Researcher: The target is an antitoxin Xre/MbcA/ParS-like toxin-binding domain-containing protein from Paenibacillus: MRDIYLKEFKPENWANMVQIYQERYAQVDPAIRAKVVESKIPKEIQIVLLPDMGEYLLTWMDRKVPALGNETPLDYLKSEEGTKALKAAILRMPR

The starting binder is a nanobody: EVQLVESGGGLVQPGGSLTLSCAASGSPIIDYTMAWYRQAPGKKRELVAGIKPAGGTDYMDSVKGRFTISRDNAKNSVYLQMNSLRAEDTAVYYCAARDLMAREYAYWGQGTLVTVSS

A model of the two together, with the target as the first chain:
């Protein structure tokens, strides 16, 4: 799965998605944002996922995810290539 | 893998109200986007309402303001409150779940029949 997502990754598409989510991210309960800001989750990923997942984002990062080949999002974040692959996988999520 | 069982369907008069319930087992619903679909005889199944883990909701236009989807993650359950029911709301209602990253709903209940008739 990682290699497929890595090949799909387009930095401009990711940057556009981050920009689309800025307003929704700003409207998230500040208390919830504060809990996630102190995590090791990259800020751009927080912006894109927190509006739809809320605090569950912290739990999801350590869950084995079928779309990620039953690896965790944290496993992907261990490398630069894995991080790009995770961003590409997030871009495929239904909105 | 999650199993879904709907309940609460029945016969109701126009203008009436009904609450549908969806009990989930096998997996916690916090892992899923949950939805209600409906299918009237001879028609395609259609999305009625959806609810994301953080509580964000979407509704089809014809039910907005009349129907409310909700979730109770502690009870592993999803609900559809249906108010101001109309004859065109008559259908089999299905609870559905999809993984957060899946494009399609993979898990479905057996359905519960709602009949709106005088």
């Amino acid at each position: 799965m990682r290699d497929i997502y890595l090949k799909e990754f387009k930095p401009e598409n990711w940057a556009n998605m981050v920009q689309i989510y800025q307003e929704r991210y700003a409207q998230v309960d500040p208390a919830i944002r504060a809990k996630v800001v102190e995590s090791k989750i990259p800020k751009e990923i927080q912006i894109v996922l927190l509006p739809d997942m809320g605090e569950y984002l912290l739990t999801w990062m350590d869950r084995k995810v079928p779309a990620l080949g039953n690896e965790t999002p944290l496993d992907y974040l261990k490398s630069e290539e894995g991080t790009k692959a995770l961003k590409a996988a997030i871009l495929r999520m239904p909105r | 893998e999650v199993q879904l069982v709907e309940s609460g369907g029945g016969l109701v008069q126009p203008g009436g109200s009904l609450t549908l319930s969806c009990a989930a087992s096998g997996s916690p619903i916090i892992d899923y986007t949950m939805a209600w679909y409906r299918q009237a005889p001879g028609k395609k199944r259609e999305l009625v309402a959806g609810i994301k883990p953080a509580g964000g909701t979407d509704y089809m236009d014809s039910v907005k303001g009349r129907f409310t989807i909700s979730r109770d993650n502690a009870k592993n359950s999803v609900y559809l409150q249906m108010n101001s029911l109309r004859a065109e709301d008559t259908a089999v209602y299905y609870c559905a779940a999809r993984d957060l990253m899946a494009r399609e709903y993979a898990y479905w209940g057996q359905g519960t029949l709602v009949t709106v008739s005088s």

Where do they meet?

Modeller: With each chain numbered sequentially, binder Met101 in CDR3 sits in a hydrophobic pocket of target Trp60, Ala67, Leu68, Ala89, Ile90 and Met93. CDR1 meets target Tyr56 and Arg63, while Lys52 in CDR2 forms a salt bridge with target Asp52. All structures and binding changes here are computed, not measured.

Researcher: Binder Ala54 in CDR2 rests against target Asp52 and Met53, with a backbone hydrogen bond to Asp52. Which binds more tightly, the p.Ala54Ile mutant or the start?

Modeller: The start is predicted to. The mutant has no reliable pose, so I can only infer that a branched side chain crowds this close backbone contact.

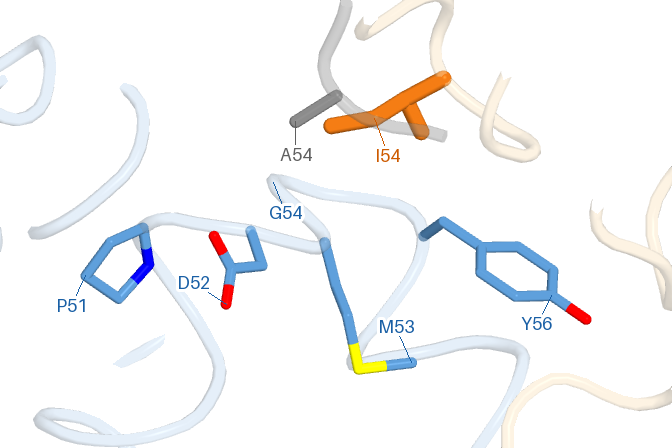
The p.Ala54Ile site near target Asp52, Met53 and Tyr56, with the old side chain gray, the new one orange and target residues blue. Here and below, any dashes link polar atoms that lie close in one sampled model; the discussion ignores those that don't recur across predictions.

Researcher: Binder Ala102 in CDR3 just grazes target Pro94. What does p.Ala102Phe, together with p.Ala54His, do to affinity?

Modeller: The pair lowers predicted affinity. Again the pose is uncertain. Crowding at binder position 54 is plausible, but this mutant cannot separate the substitutions.

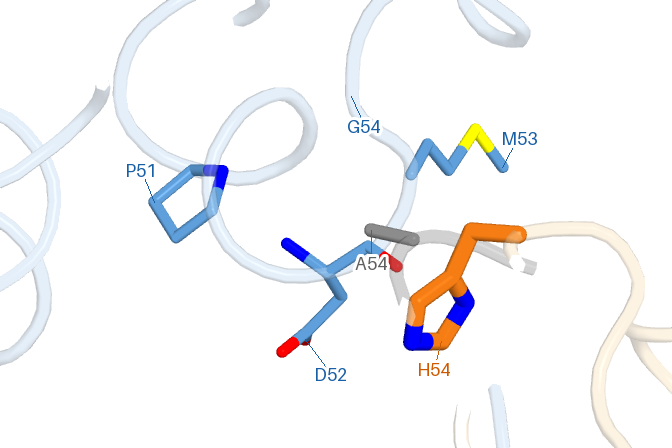
The p.Ala54His site near target Pro51, Asp52 and Met53.

Researcher: Binder Ile30 in CDR1 lies against target Tyr56. How would binding shift with p.Ile30Arg?

Modeller: It is expected to stay about level, so the start remains the current lead. Arginine gives up that packing and approaches the like-charged target Arg63, but binder Asp31 now leans on the tyrosine, which may compensate.

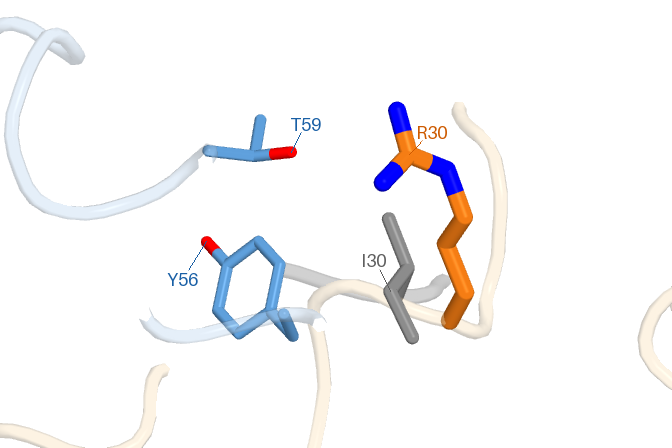
The p.Ile30Arg site with target Tyr56 and Thr59.

Researcher: Binder Asp31 in CDR1 hydrogen-bonds to target Tyr56 and lies against Arg63 in a salt bridge. Does p.Asp31Asn reduce affinity?

Modeller: No, it raises predicted affinity, and this mutant becomes the current lead. Asparagine loses the salt bridge, keeps the hydrogen bond and packs against both target residues. Closer contact with the ring may outweigh the lost charge.

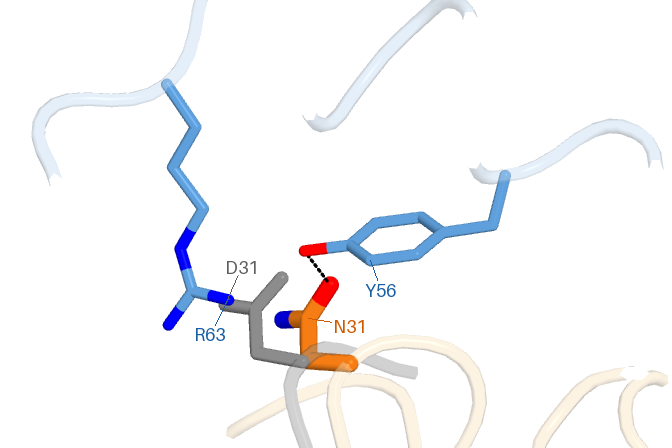
The p.Asp31Asn site with target Tyr56 and Arg63.

Researcher: Assume p.Ala102Asn is introduced where the binder grazes target Pro94. Is binding predicted to drop?

Modeller: No, it is predicted to stay level, and alanine is kept. Asparagine also only skims the proline, apparently adding little. Binder Asn31 loses its packing with target Arg63, and binder Met101 with target Leu68 and Ile90, at no evident cost.

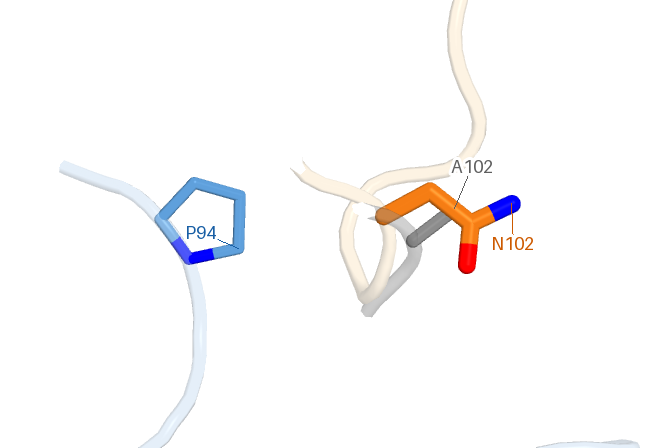
The p.Ala102Asn site with target Pro94.

Researcher: Back at binder Ile30, against target Tyr56, is p.Ile30Phe something I'd regret ordering?

Modeller: Probably; modelled binding gets worse. Phenylalanine still contacts the tyrosine, but binder Asn31 loses its hydrogen bond and its contact with target Arg63, and binder Met101 loses target Leu68. The rigid ring may displace its neighbours.

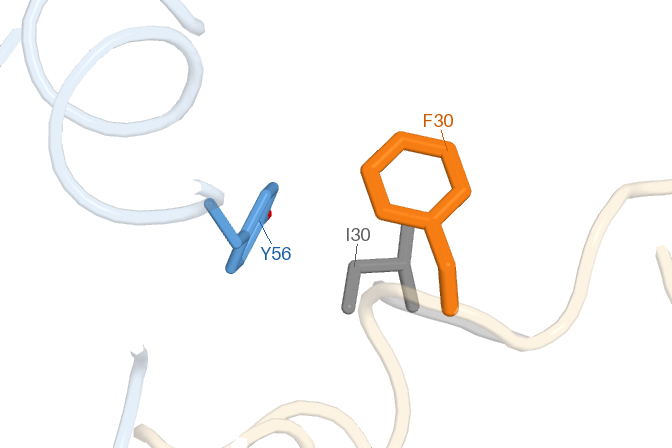
The p.Ile30Phe site with target Tyr56.

Researcher: Binder Leu100 in CDR3 contacts target Met53 and shares target Tyr56 with binder Ile30. Which binds more tightly, a mutant with p.Ile30Ser and p.Leu100Pro, or the current lead?

Modeller: The mutant is predicted to, and both substitutions carry forward. Proline keeps both of leucine's contacts, serine only brushes the tyrosine, and binder Asn31 loses its hydrogen bond and its packing with target Arg63. Proline may stiffen CDR3 in a useful shape, but neither substitution can be credited alone.

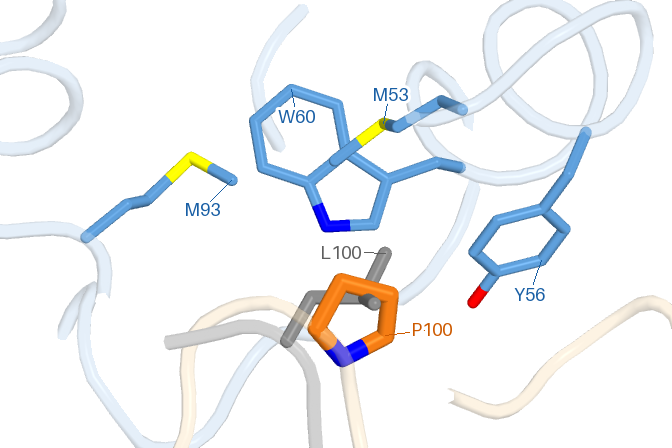
The p.Leu100Pro site with target Met53, Tyr56, Trp60 and Met93.

Researcher: Binder Met101 now touches target Trp60, Val65, Ala67, Leu68, Ala89, Ile90 and Met93. What does p.Met101Val do to affinity?

Modeller: It lowers computed affinity. Valine reaches only target Trp60 and Met93, and is probably too short to fill the pocket.

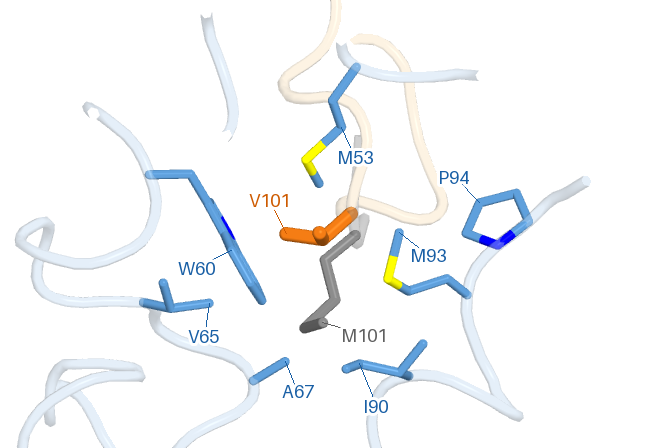
The p.Met101Val site with target Trp60, Val65, Ala67, Ile90 and Met93.

Researcher: Binder Arg103 in CDR3 sits near another positive charge, target Arg92. How would binding shift with p.Arg103Tyr?

Modeller: No real shift is predicted, so arginine stays. Tyrosine hydrogen-bonds to the backbone of target Arg92 and rests on Pro94, while binder Met101 loses target Leu68 and Ile90. The gains and losses may cancel.

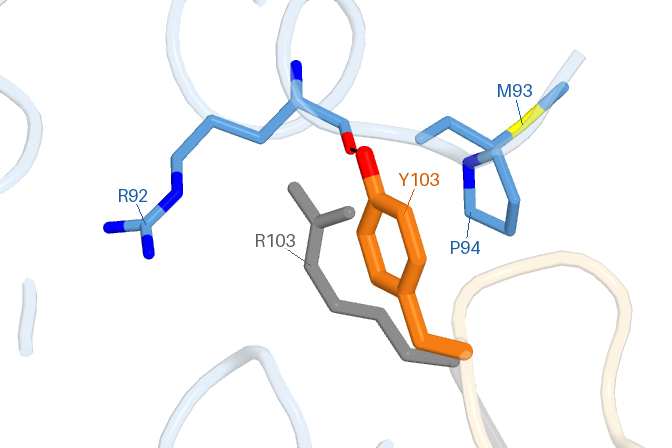
The p.Arg103Tyr site with target Arg92, Met93 and Pro94.

Researcher: Binder Ala102 still hardly reaches target Pro94. Does p.Ala102Ile reduce affinity?

Modeller: Yes, predicted affinity falls. Isoleucine meets target Pro66, but binder Met101 loses target Ala67, Leu68 and Ile90. Added bulk may lever the methionine partly out of its pocket.

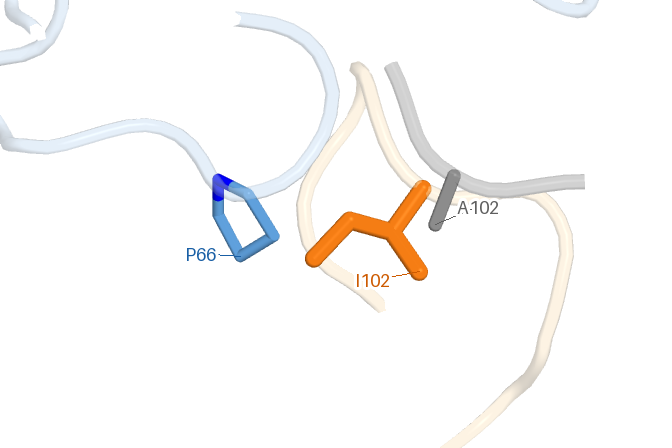
The p.Ala102Ile site with target Pro66.

Researcher: Assume that same alanine takes p.Ala102Phe, this time alone. Is binding predicted to drop?

Modeller: Yes, it is predicted to drop. The ring lies on target Pro66 and Ala67, while binder Met101 loses target Val65, Leu68 and Ile90. Both bulky hydrophobic residues seem to disturb the pocket more than asparagine does.

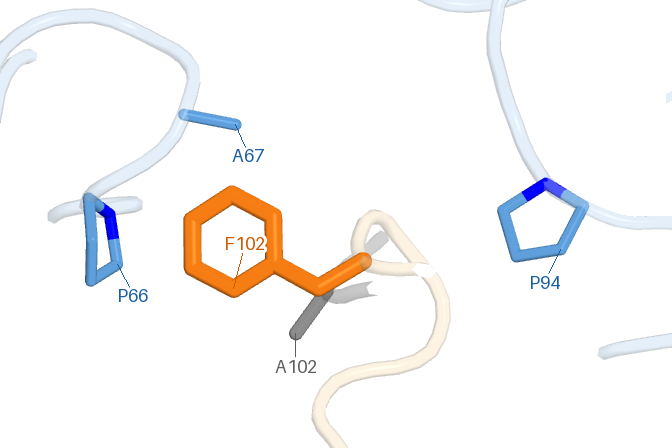
The p.Ala102Phe site with target Pro66, Ala67 and Pro94.

Researcher: Binder Asp99 in CDR3 lightly touches target Tyr56 and Trp60. Would I regret ordering p.Asp99Glu?

Modeller: Probably; predicted binding weakens. Glutamate forms a salt bridge with target Arg63, and contacts shift elsewhere. Binder Arg98 trades target Pro94 for a hydrogen bond to the Arg95 backbone, binder Ala54 loses target Met53, and binder Met101 swaps target Val65 for Leu49. The rearrangement may cost more than the bridge provides.

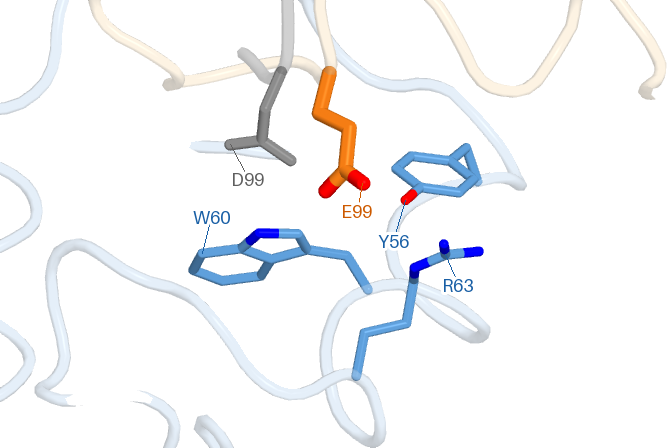
The p.Asp99Glu site with target Tyr56, Trp60 and Arg63.

Researcher: Binder Pro100 sits against target Met53 and Tyr56. Which binds more tightly, the p.Pro100Tyr mutant or the current lead?

Modeller: The current lead, by prediction. The new ring keeps target Met53 and reaches Leu49 and Met93, but leaves Tyr56. Losing that contact, or proline's backbone restraint, could be responsible.

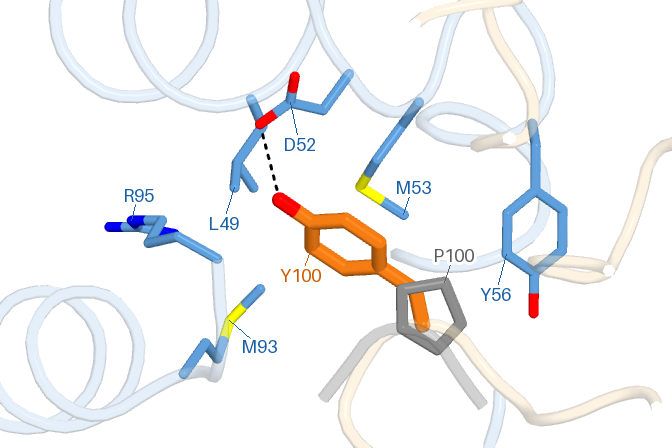
The p.Pro100Tyr site with target Leu49, Met53, Tyr56 and Met93.

Researcher: Returning to binder Met101 in its hydrophobic pocket, what does p.Met101Ile do to affinity?

Modeller: It lowers modelled affinity. Isoleucine holds target Trp60, Ala89, Ile90 and Met93 but misses Val65, Ala67 and Leu68. Its shorter, branched chain apparently cannot span the pocket.

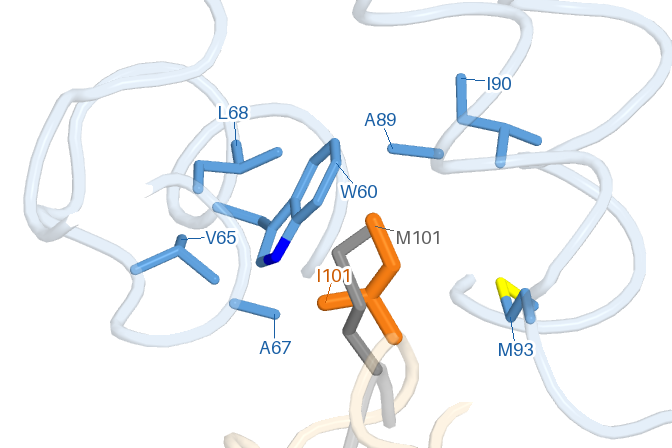
The p.Met101Ile site with target Trp60, Val65, Leu68, Ile90 and Met93.

Researcher: How would binding shift with p.Met101Leu in the same pocket?

Modeller: It is expected to weaken. Leucine keeps target Trp60, Val65, Ala67 and Met93 but misses Leu68, Ala89 and Ile90. Methionine's flexible, unbranched reach seems to matter beyond hydrophobicity alone.

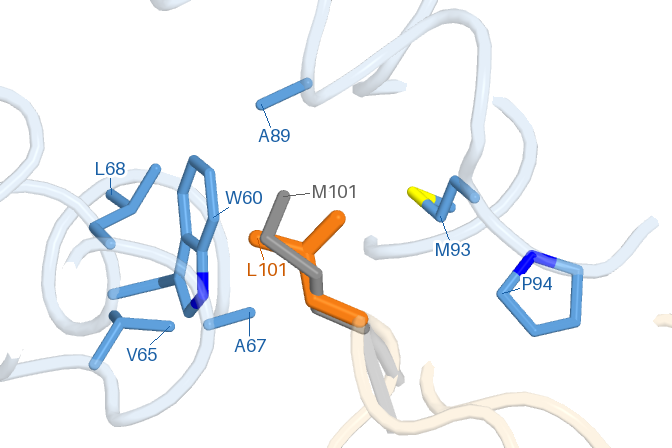
The p.Met101Leu site with target Trp60, Val65, Ala67, Leu68 and Met93.

Researcher: Binder Asn31 now contacts only target Tyr56. Does p.Asn31Glu reduce affinity?

Modeller: No, predicted affinity rises, making this the current lead. Glutamate keeps the tyrosine contact and adds a salt bridge with target Arg63, though binder Met101 loses target Ile90. Its length may let it combine ring packing and charge pairing more easily than the original aspartate.

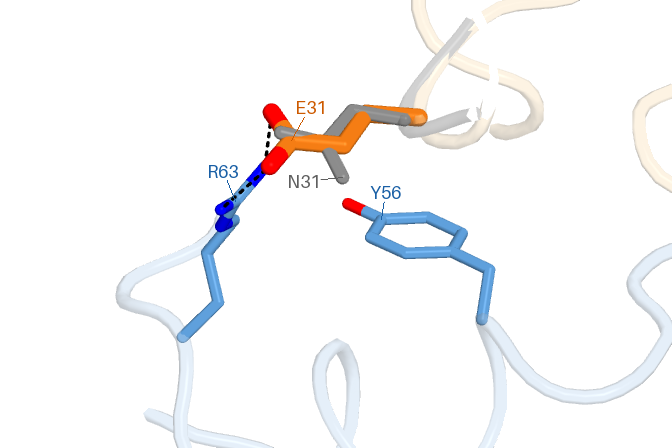
The p.Asn31Glu site with target Tyr56 and Arg63.

Researcher: Binder Asp99 now just brushes target Tyr56. Assume p.Asp99Glu is introduced into this lead. Is binding predicted to drop?

Modeller: No, it is predicted to rise, and the substitution is kept. Glutamate only grazes target Pro66, and binder Met101 regains target Ile90. The sole difference from the earlier p.Asp99Glu mutant is binder Glu31, which may occupy target Arg63 and so prevent the rearrangement. The direct contacts do little to explain the gain.

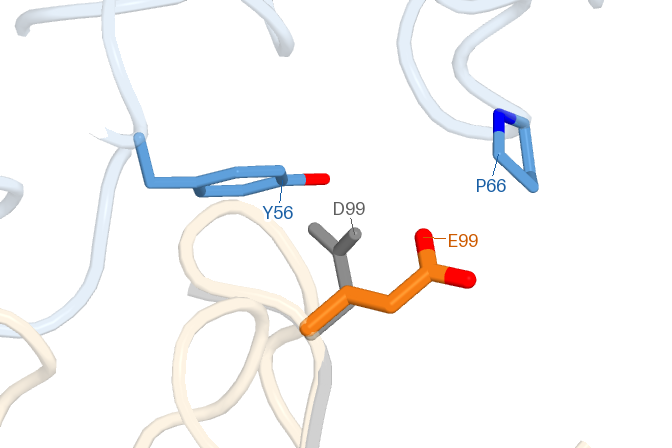
The p.Asp99Glu site with target Tyr56 and Pro66.

Researcher: Binder Arg98 in CDR3 rests on target Pro94. Is p.Arg98Lys an order I'd regret?

Modeller: Probably; predicted binding gets far worse. Lysine finds no stable contact, binder Pro100 loses target Met53, and binder Met101 shifts from target Ala67 and Leu68 to Leu49 and Met53. Arginine's broad guanidinium group may position the whole loop in a way that charge alone cannot.

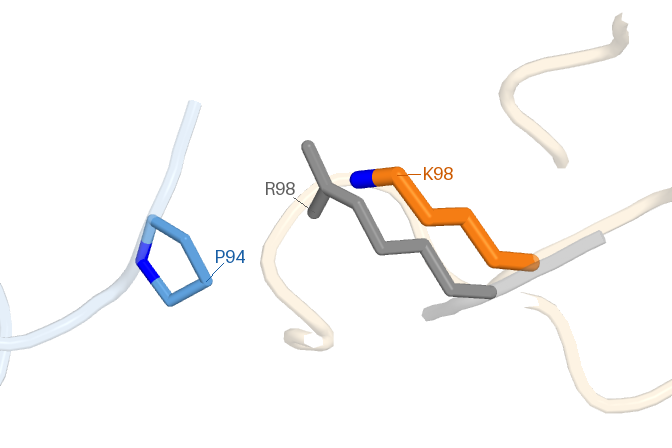
The p.Arg98Lys site with target Pro94.

Researcher: Which design is best overall?

Modeller: The one carrying p.Ile30Ser, p.Asp31Glu, p.Asp99Glu and p.Leu100Pro, which has a confidently modelled interface and is predicted to bind far better than the start: EVQLVESGGGLVQPGGSLTLSCAASGSPISEYTMAWYRQAPGKKRELVAGIKPAGGTDYMDSVKGRFTISRDNAKNSVYLQMNSLRAEDTAVYYCAAREPMAREYAYWGQGTLVTVSS

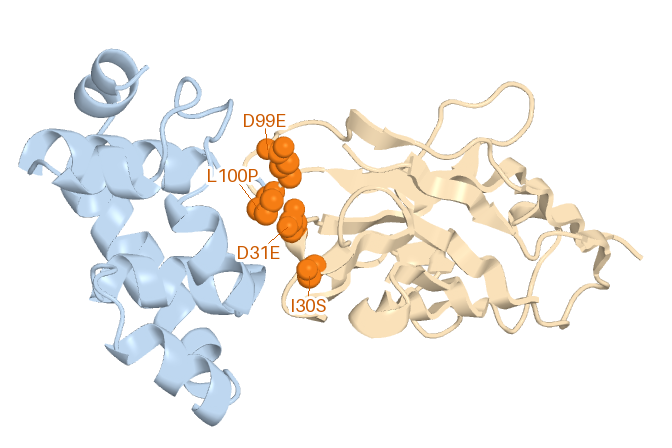
The final complex, with the target pale blue, the binder pale orange and side chains that differ from the start as orange spheres.

Researcher: What does this target want from a binder?

Modeller: The predictions favor a CDR3 with methionine at 101 filling the pocket around target Trp60, and arginine at 98 against target Pro94. They favor proline at binder position 100, against target Met53 and Tyr56, in combination with serine at binder position 30. Binder Glu31 serves both target Tyr56 and Arg63, and binder Glu99 helps only alongside it. In CDR2, the best design keeps a small alanine at 54 and Lys52 paired with target Asp52, though no mutant probes that lysine.

On the binder, the predictions argue against branched residues at 101, lysine at 98, aromatic rings at 30 or 100, bulk at 54 and large hydrophobic residues at 102. A new contact at the edge seems worth little if it unsettles the methionine in its pocket.